Scientist: The target is an ABM domain-containing protein from Pseudoalteromonas: MSTNYVEIATFKLANGVTEADFLEQNEHFMAYIKAQPGLLYRSVSKHADSGVYTDLVYWNTLDDAKRVQAAFEHEPVCQQFAALIDKDSLSLALTEVVAQTPCSE

The starting binder is a nanobody, numbered sequentially rather than by an antibody scheme: QVKLEESGGGSVQAGGSLRLSCAASGHISSTKAMGWFRQVPGKEREGVARISTLYGSTWYADSVRDRFTISQDNAKNTVYLQMNSLKLEDTAIYYCTLNSILVRISDEGKYVWGQGTQVTVSS

Computed backbone of the complex, before any changes:
């Protein structure tokens, strides 16, 4: 059984990017990431007052997270998604999952 | 702004090894990656290797894969490029770089660049 990891990103949208533009491109990125080996769960949420988005991604292994992060160098869908982010606003954490509740209900 | 200082360049015979070092002048945040580009005079710069600070994930150009290894010592804000089995074609000026992990390799205007160190491989 592998150790799961959670990727936690927070960011604002780049100047001139609307939420509608972001959500449209996010659908393309969602299709890409769903196909990646090791994806367990992803959600994107928004803090309404600040316009900050939180992107949470759960990975089966650390290597899965590393592989997809590295794809941002050359995969067009990753690059198109990244272009919508204010890079100076980005915060990242990658942490080991040590406990979580069951999702069976 | 963070400053980058390369060292370890020099001359070596083909088949030999060199180790390049790059020290950053300040703390490198989790959203950054460091790496190496090289430039043969008269040609465009090309990416050689890159390592993300947080993930530790690496990328290598096809021409150097299996011969070069990038590594980092985050306590010293330093990255290394171990270059083994050097070929004549590896002769170039090698530049240390720092960028956001979201910046594409083709978007060189967003990179922080070192001054470069010469690597010369002779037969």
């Amino acid at each position: 059984m592998s150790t799961n990891y959670v990727e936690i990103a927070t960011f604002k949208l780049a100047n001139g990017v609307t939420e509608a533009d972001f959500l449209e491109q996010n659908e393309h990125f969602m299709a890409y990431i769903k196909a990646q080996p090791g994806l367990l769960y992803r959600s994107v949420s928004k803090h309404a007052d600040s316009g900050v988005y939180t992107d949470l991604v759960y990975w089966n292994t650390l290597d899965d997270a590393k592989r997809v992060q590295a794809a941002f160098e050359h995969e067009p869908v990753c690059q198109q998604f990244a272009a919508l982010i204010d890079k100076d606003s980005l915060s990242l954490a990658l942490t080991e999952v040590v406990a979580q509740t069951p999702c069976s209900e | 702004q963070v400053k980058l200082e390369e060292s370890g360049g020099g001359s070596v015979q083909a088949g030999g090894s060199l180790r390049l070092s790059c020290a950053a002048s300040g703390h490198i945040s989790s959203t950054k990656a460091m790496g190496w580009f090289r430039q043969v005079p008269g040609k465009e710069r090309e990416g050689v290797a890159r390592i993300s600070t947080l993930y530790g994930s690496t990328w290598y150009a096809d021409s150097v894969r299996d011969r070069f290894t990038i590594s980092q010592d985050n306590a010293k804000n330093t990255v290394y490029l171990q270059m083994n089995s050097l070929k004549l074609e590896d002769t170039a000026i090698y530049y240390c770089t720092l960028n956001s992990i979201l910046v594409r390799i083709s978007d060189e205007g967003k990179y922080v660049w070192g001054q470069g160190t010469q690597v010369t491989v002779s037969s």

Where does it sit?

Colleague: CDR1 lies against the target's strand around Leu92, CDR2 spans that strand and the helix bearing Gln69 and Glu73, and CDR3 reaches from Glu73 to Lys87. All structures and binding changes here are computed, with no measurement to confirm them.

Scientist: Binder Ser30 hydrogen-bonds to the backbone of target Leu92. What does S30Y do?

Colleague: Predicted affinity falls, and no reliable pose emerges. The ring may be too bulky beside the strand.

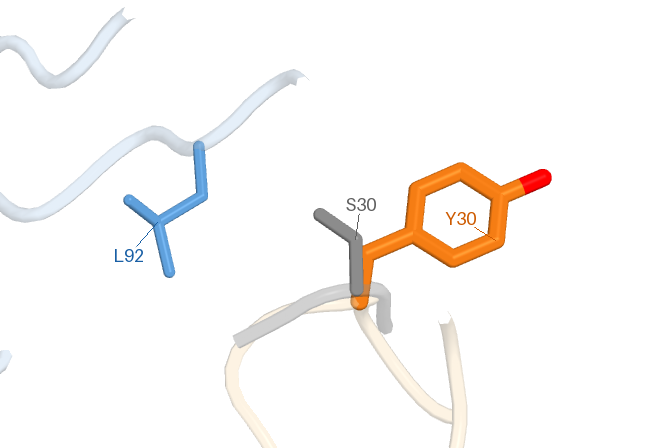
S30Y overlaid on the earlier pose near target Leu92, with the old side chain gray, the new one orange and the target blue. Only one of the repeated predictions is pictured each time, with dashes for its possible hydrogen bonds; a bond that most other predictions lack is treated as absent in the text.

Scientist: And S30V+L54I? Binder Leu54 rests on target Leu92, Ala93 and Leu94.

Colleague: That is a poorer predicted binder, of uncertain placement. Both new side chains branch near the backbone, and either might fit awkwardly.

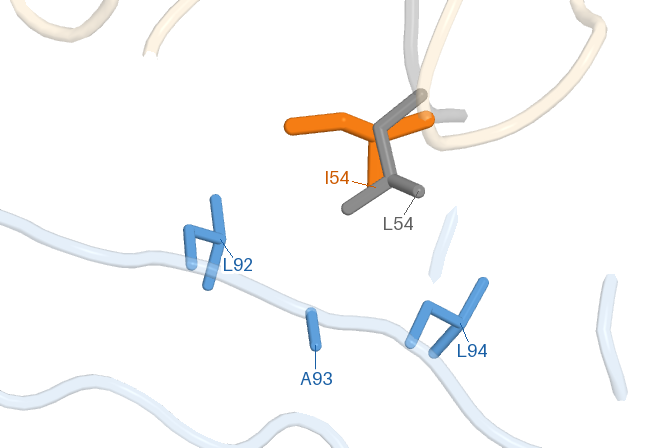
L54I beside target Leu92, Ala93 and Leu94.

Scientist: What about I105L, where the binder's backbone hydrogen-bonds to target Glu73?

Colleague: Computed binding goes down. Without a dependable structure, the cause is unclear.

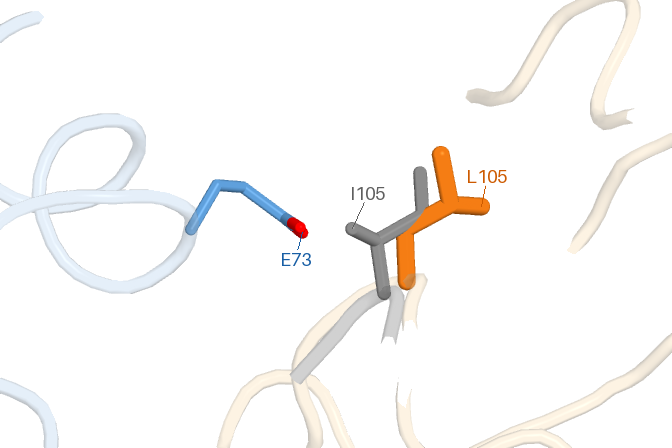
I105L beside target Glu73.

Scientist: Back at the serine that bonds to target Leu92, how does S30N fare?

Colleague: Predicted affinity rises, making this the baseline for further mutations. Asn30 keeps the bond and also packs against Leu92, while binder Ser100 gains contact with target Lys87. A modest polar side chain seems to suit this exposed backbone better than tyrosine or valine.

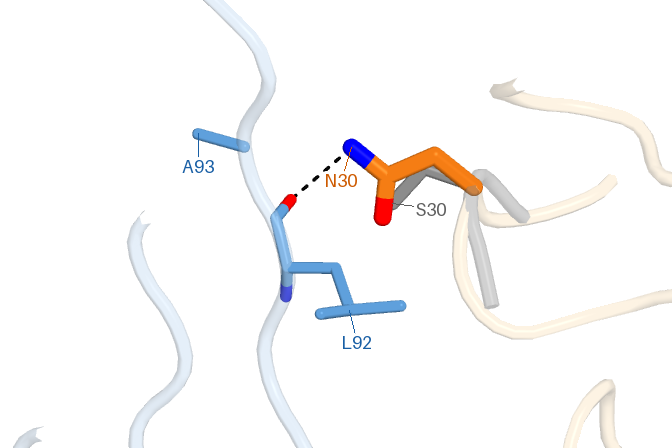
S30N beside target Leu92 and Ala93.

Scientist: What happens with T31N+Y55M? Binder Thr31 touches target Leu90, Ser91 and Leu92, while binder Tyr55 hydrogen-bonds to target Glu7 and lies against Ala65, Lys66, Gln69 and Leu94.

Colleague: Computed binding goes down sharply, with no trustworthy pose. This mutant alone cannot show which mutation is responsible.

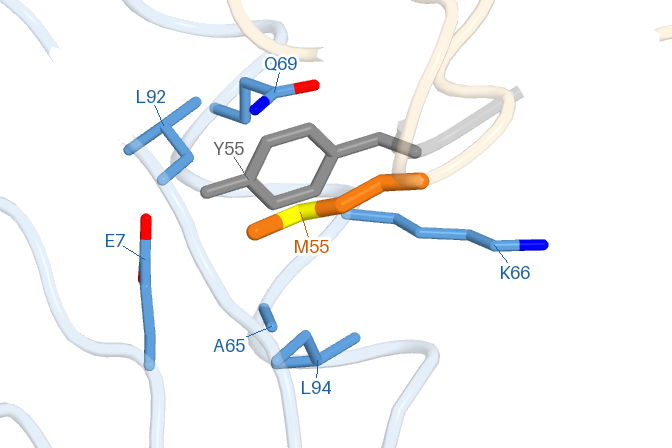
Y55M among target Glu7, Ala65, Lys66, Gln69 and Leu94.

Scientist: In the S30N baseline, binder Ile105 both bonds to and packs against target Glu73. What does I105L do here?

Colleague: The predicted effect is negative. Leu105 still touches Glu73 but loses the hydrogen bond, so isoleucine's shape may help position the loop's backbone.

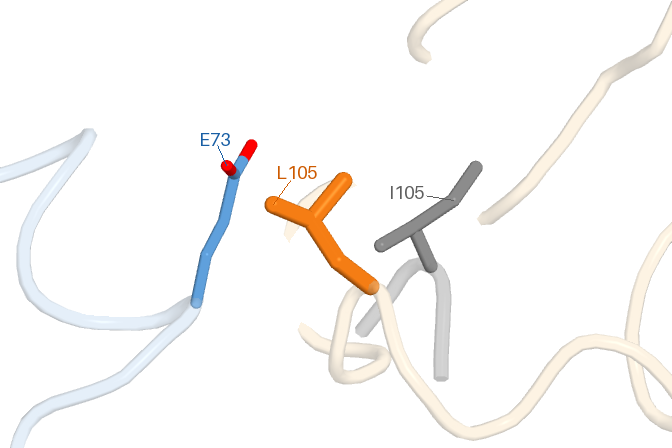
I105L beside target Glu73.

Scientist: How about Y55M+S57T? Besides the tyrosine at target Glu7, it changes binder Ser57, which hydrogen-bonds to target Gln69 and the Lys66 backbone.

Colleague: Predicted affinity falls steeply, and the placement is uncertain. Suspicion turns to Y55M, shared with the earlier pair.

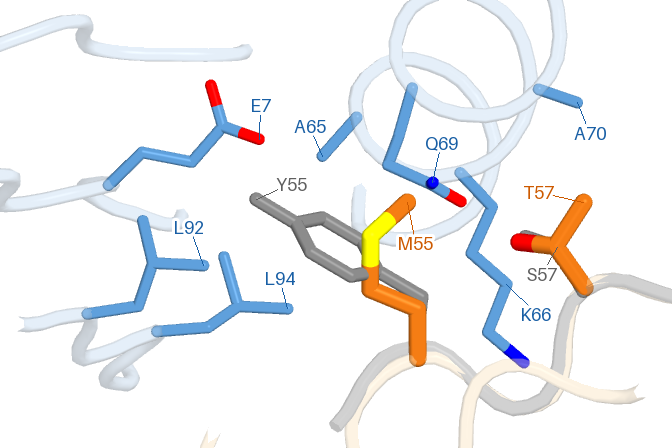
Y55M+S57T overlaid on the earlier pose near target Glu7, Lys66, Gln69 and Ala70.

Scientist: And Y55M alone, replacing the ring between target Glu7 and the helix?

Colleague: It is a far poorer predicted binder, with no settled pose. In this baseline, the tyrosine's hydrogen bond, its broad packing or both appear important.

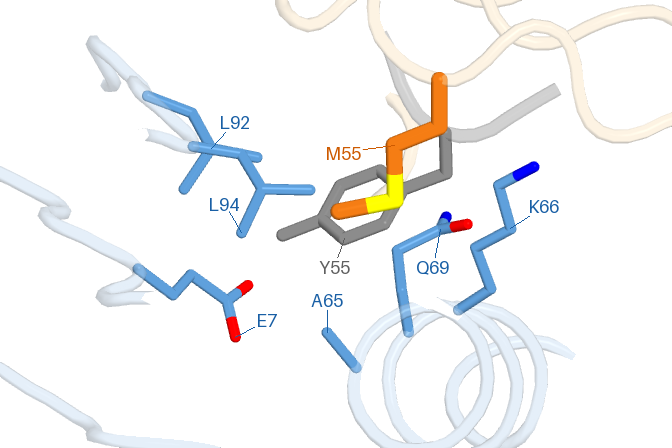
Y55M among target Glu7, Ala65, Lys66, Gln69 and Leu94.

Scientist: What does Y55D do at the same spot?

Colleague: The predicted effect is strongly negative, again without a reliable structure. Aspartate probably leaves space unfilled and brings negative charge near target Glu7.

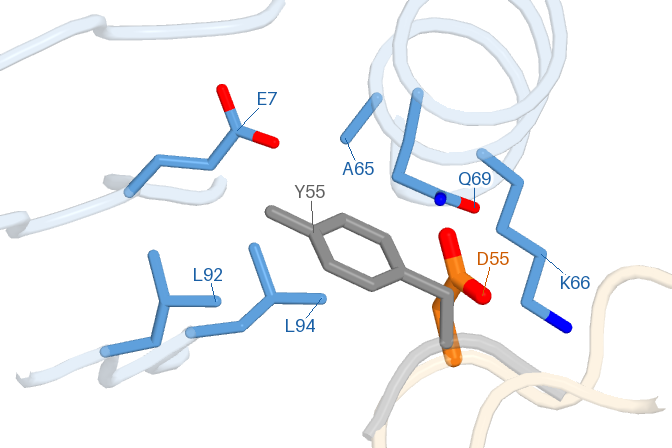
Y55D overlaid on the earlier pose near target Glu7, Lys66 and Leu94.

Scientist: Consider R50T+S52L+I101Y+R104K. Binder Arg50 forms a salt bridge with target Glu73, Ser52 grazes target Gln69, Ile101 touches target Leu92, and Arg104 lies along target Glu73 and Gln79.

Colleague: Computed binding goes far down, and the pose is unresolved. Losing the salt bridge is a plausible cause, but nothing isolates it.

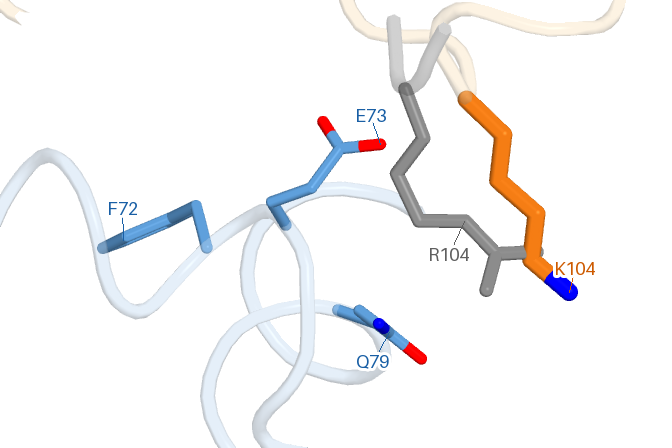
R104K overlaid on the earlier pose near target Phe72, Glu73 and Gln79.

Scientist: What if only that arginine at target Glu73 and Gln79 changes, as R104I?

Colleague: Predicted affinity is about the same, so the baseline stays. Isoleucine touches the same residues, suggesting that positive charge is dispensable here.

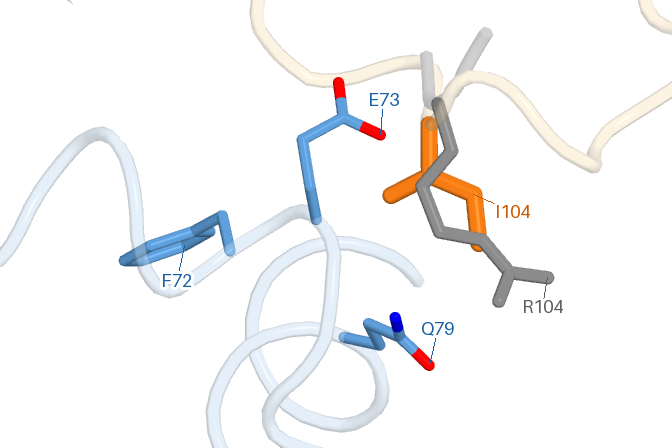
R104I beside target Phe72, Glu73 and Gln79.

Scientist: How does T31N+T53V+S57T+S100N fare? Binder Thr31 rests on target Leu90 through Leu92, Thr53 has no stable contact, Ser57 bonds to target Lys66 and Gln69, and Ser100 touches target Lys87.

Colleague: Computed binding goes up, and all four join the baseline. Asn31 and Asn100 hydrogen-bond to the backbones of target Leu90 and Lys87, respectively, though Asn31 gives up target Ser91 and Leu92. Thr57 keeps the Gln69 bond and trades the Lys66 bond for packing, while Val53 still lacks a steady partner. The new backbone bonds may explain the gain, but no single mutation can take the credit.

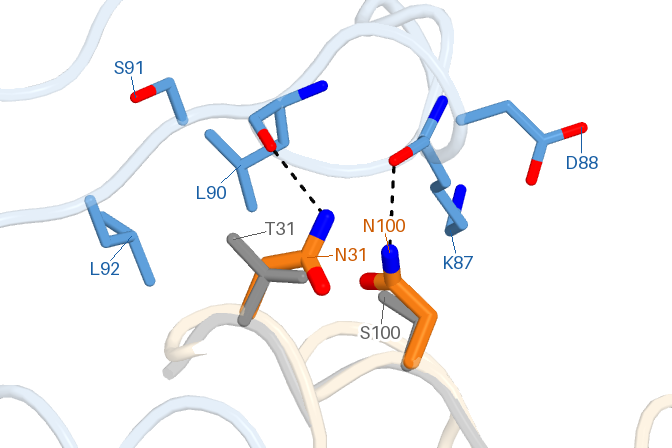
T31N+S100N near target Lys87, Asp88, Leu90, Ser91 and Leu92.

Scientist: And N31A+L102I? Binder Asn31 bonds to target Leu90, and binder Leu102 nestles among target Phe72, Ala82, Ile85, Lys87 and Leu90.

Colleague: This mutant is a much poorer predicted binder, with no dependable pose. Alanine cannot make the side-chain bond, and isoleucine may fit the largely hydrophobic patch badly.

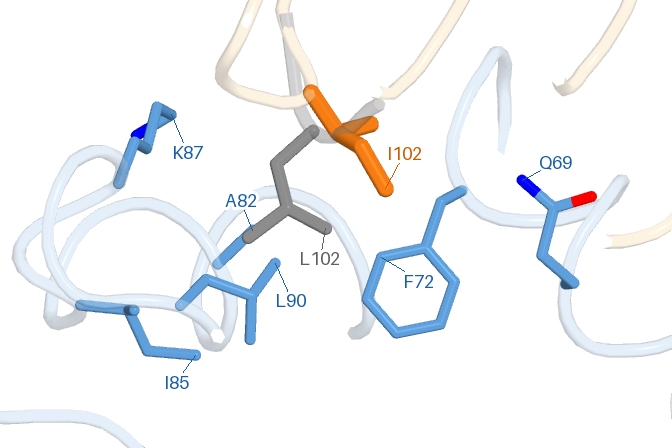
L102I overlaid on the earlier pose near target Phe72, Ala82, Ile85, Lys87 and Leu90.

Scientist: What about N31Y+Y55L, changing the residues that bond to target Leu90 and Glu7?

Colleague: Predicted affinity falls sharply, and the placement is doubtful. Crowding at binder position 31 or losing the ring at 55 could contribute.

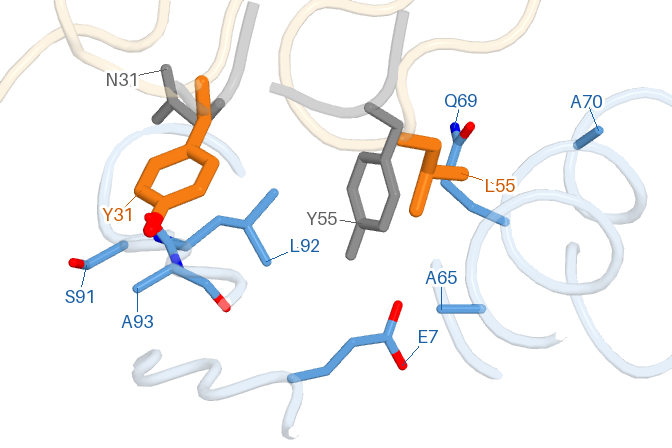
N31Y+Y55L overlaid on the earlier pose near target Glu7, Gln69, Ser91 and Leu92.

Scientist: And Y55M+K110D? Binder Tyr55 bonds to target Glu7 and touches Lys66, Gln69 and Leu94, while binder Lys110 makes no lasting contact.

Colleague: The predicted effect is positive, and both enter the baseline. Met55 packs against those residues and target Ala65, without the hydrogen bond, and Asp110 has no steady partner. Binder Ser52 gains a bond to target Gln69 and binder Trp59 now touches target Glu73, while binder Ile101 and Leu102 leave target Leu92 and Phe72, respectively.

So methionine's effect depends on context. The four mutations adopted earlier might support it, or the charge reversal at 110 might matter. The contacts do not settle this.

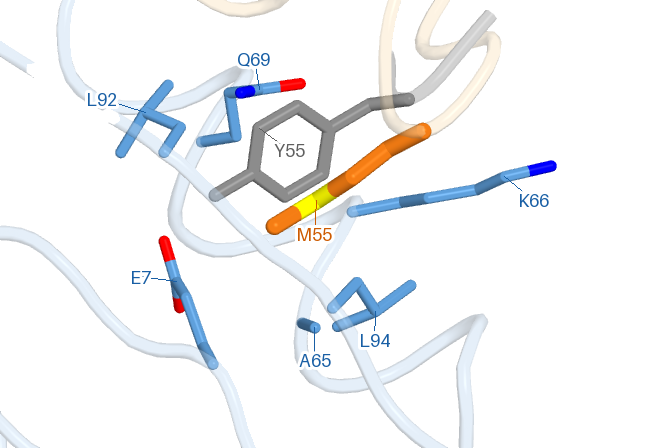
Y55M among target Glu7, Ala65, Lys66, Gln69 and Leu94.

Scientist: What does N31I+S106H do? Binder Asn31 bonds to target Leu90, and binder Ser106 just brushes target Glu73.

Colleague: Computed binding goes down steeply, leaving no clear pose. Isoleucine lacks the polar group for that bond, though the larger histidine could also interfere.

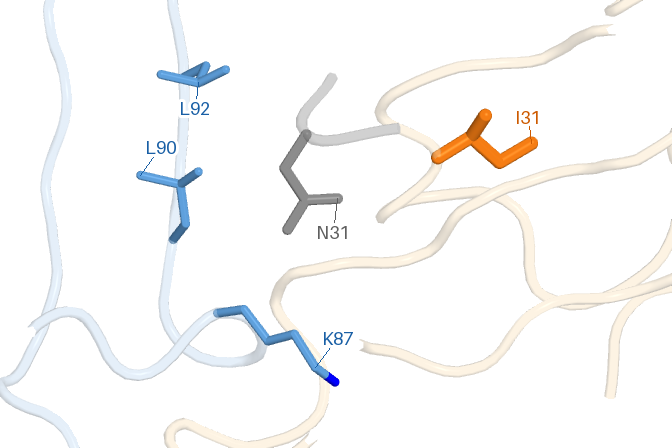
N31I overlaid on the earlier pose near target Lys87, Leu90 and Leu92.

Scientist: And R50G+L54T? Binder Arg50 pairs with target Glu73, and binder Leu54 covers target Leu92 through Leu94.

Colleague: The predicted effect is strongly negative, and the structure is uncertain. Removing the salt bridge, shrinking the hydrophobic contact or both are likely causes.

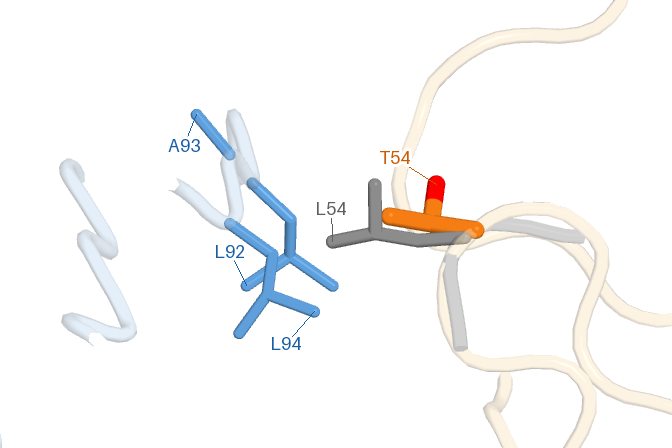
L54T overlaid on the earlier pose near target Leu92, Ala93 and Leu94.

Scientist: Which design comes out best?

Colleague: The one carrying S30N+T31N+T53V+Y55M+S57T+S100N+K110D, a far better predicted binder than the start: QVKLEESGGGSVQAGGSLRLSCAASGHISNNKAMGWFRQVPGKEREGVARISVLMGTTWYADSVRDRFTISQDNAKNTVYLQMNSLKLEDTAIYYCTLNNILVRISDEGDYVWGQGTQVTVSS

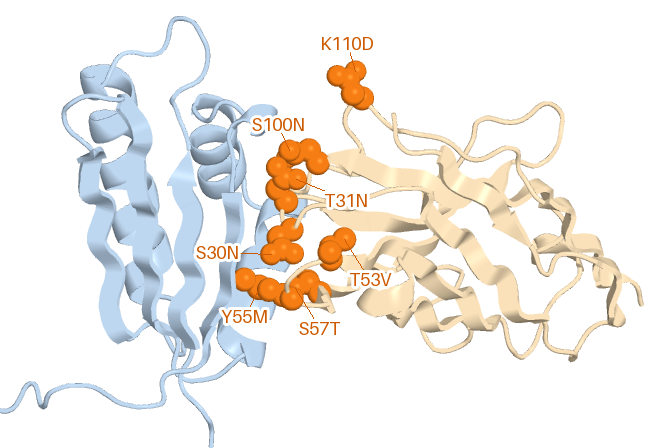
The final complex, with the target pale blue, the binder pale orange and side chains that differ from the start as orange spheres.

Scientist: What does this target want from a binder?

Colleague: The predictions favor asparagines at binder positions 30, 31 and 100, bonding to the target backbone at Leu92, Leu90 and Lys87. They favor keeping binder Leu54 and Leu102 on hydrophobic patches, Arg50 and Ile105 at target Glu73, and small hydroxyl side chains at 52 and 57 for target Gln69. Several of these preferences rest on combined mutations.

Binder position 55 suits a large side chain that packs well, either tyrosine or, in the final context, methionine, while 104 tolerates isoleucine. The predictions argue against tyrosine at 30, aspartate at 55 and leucine at 105, and against assuming that a mutation behaves alike in every background.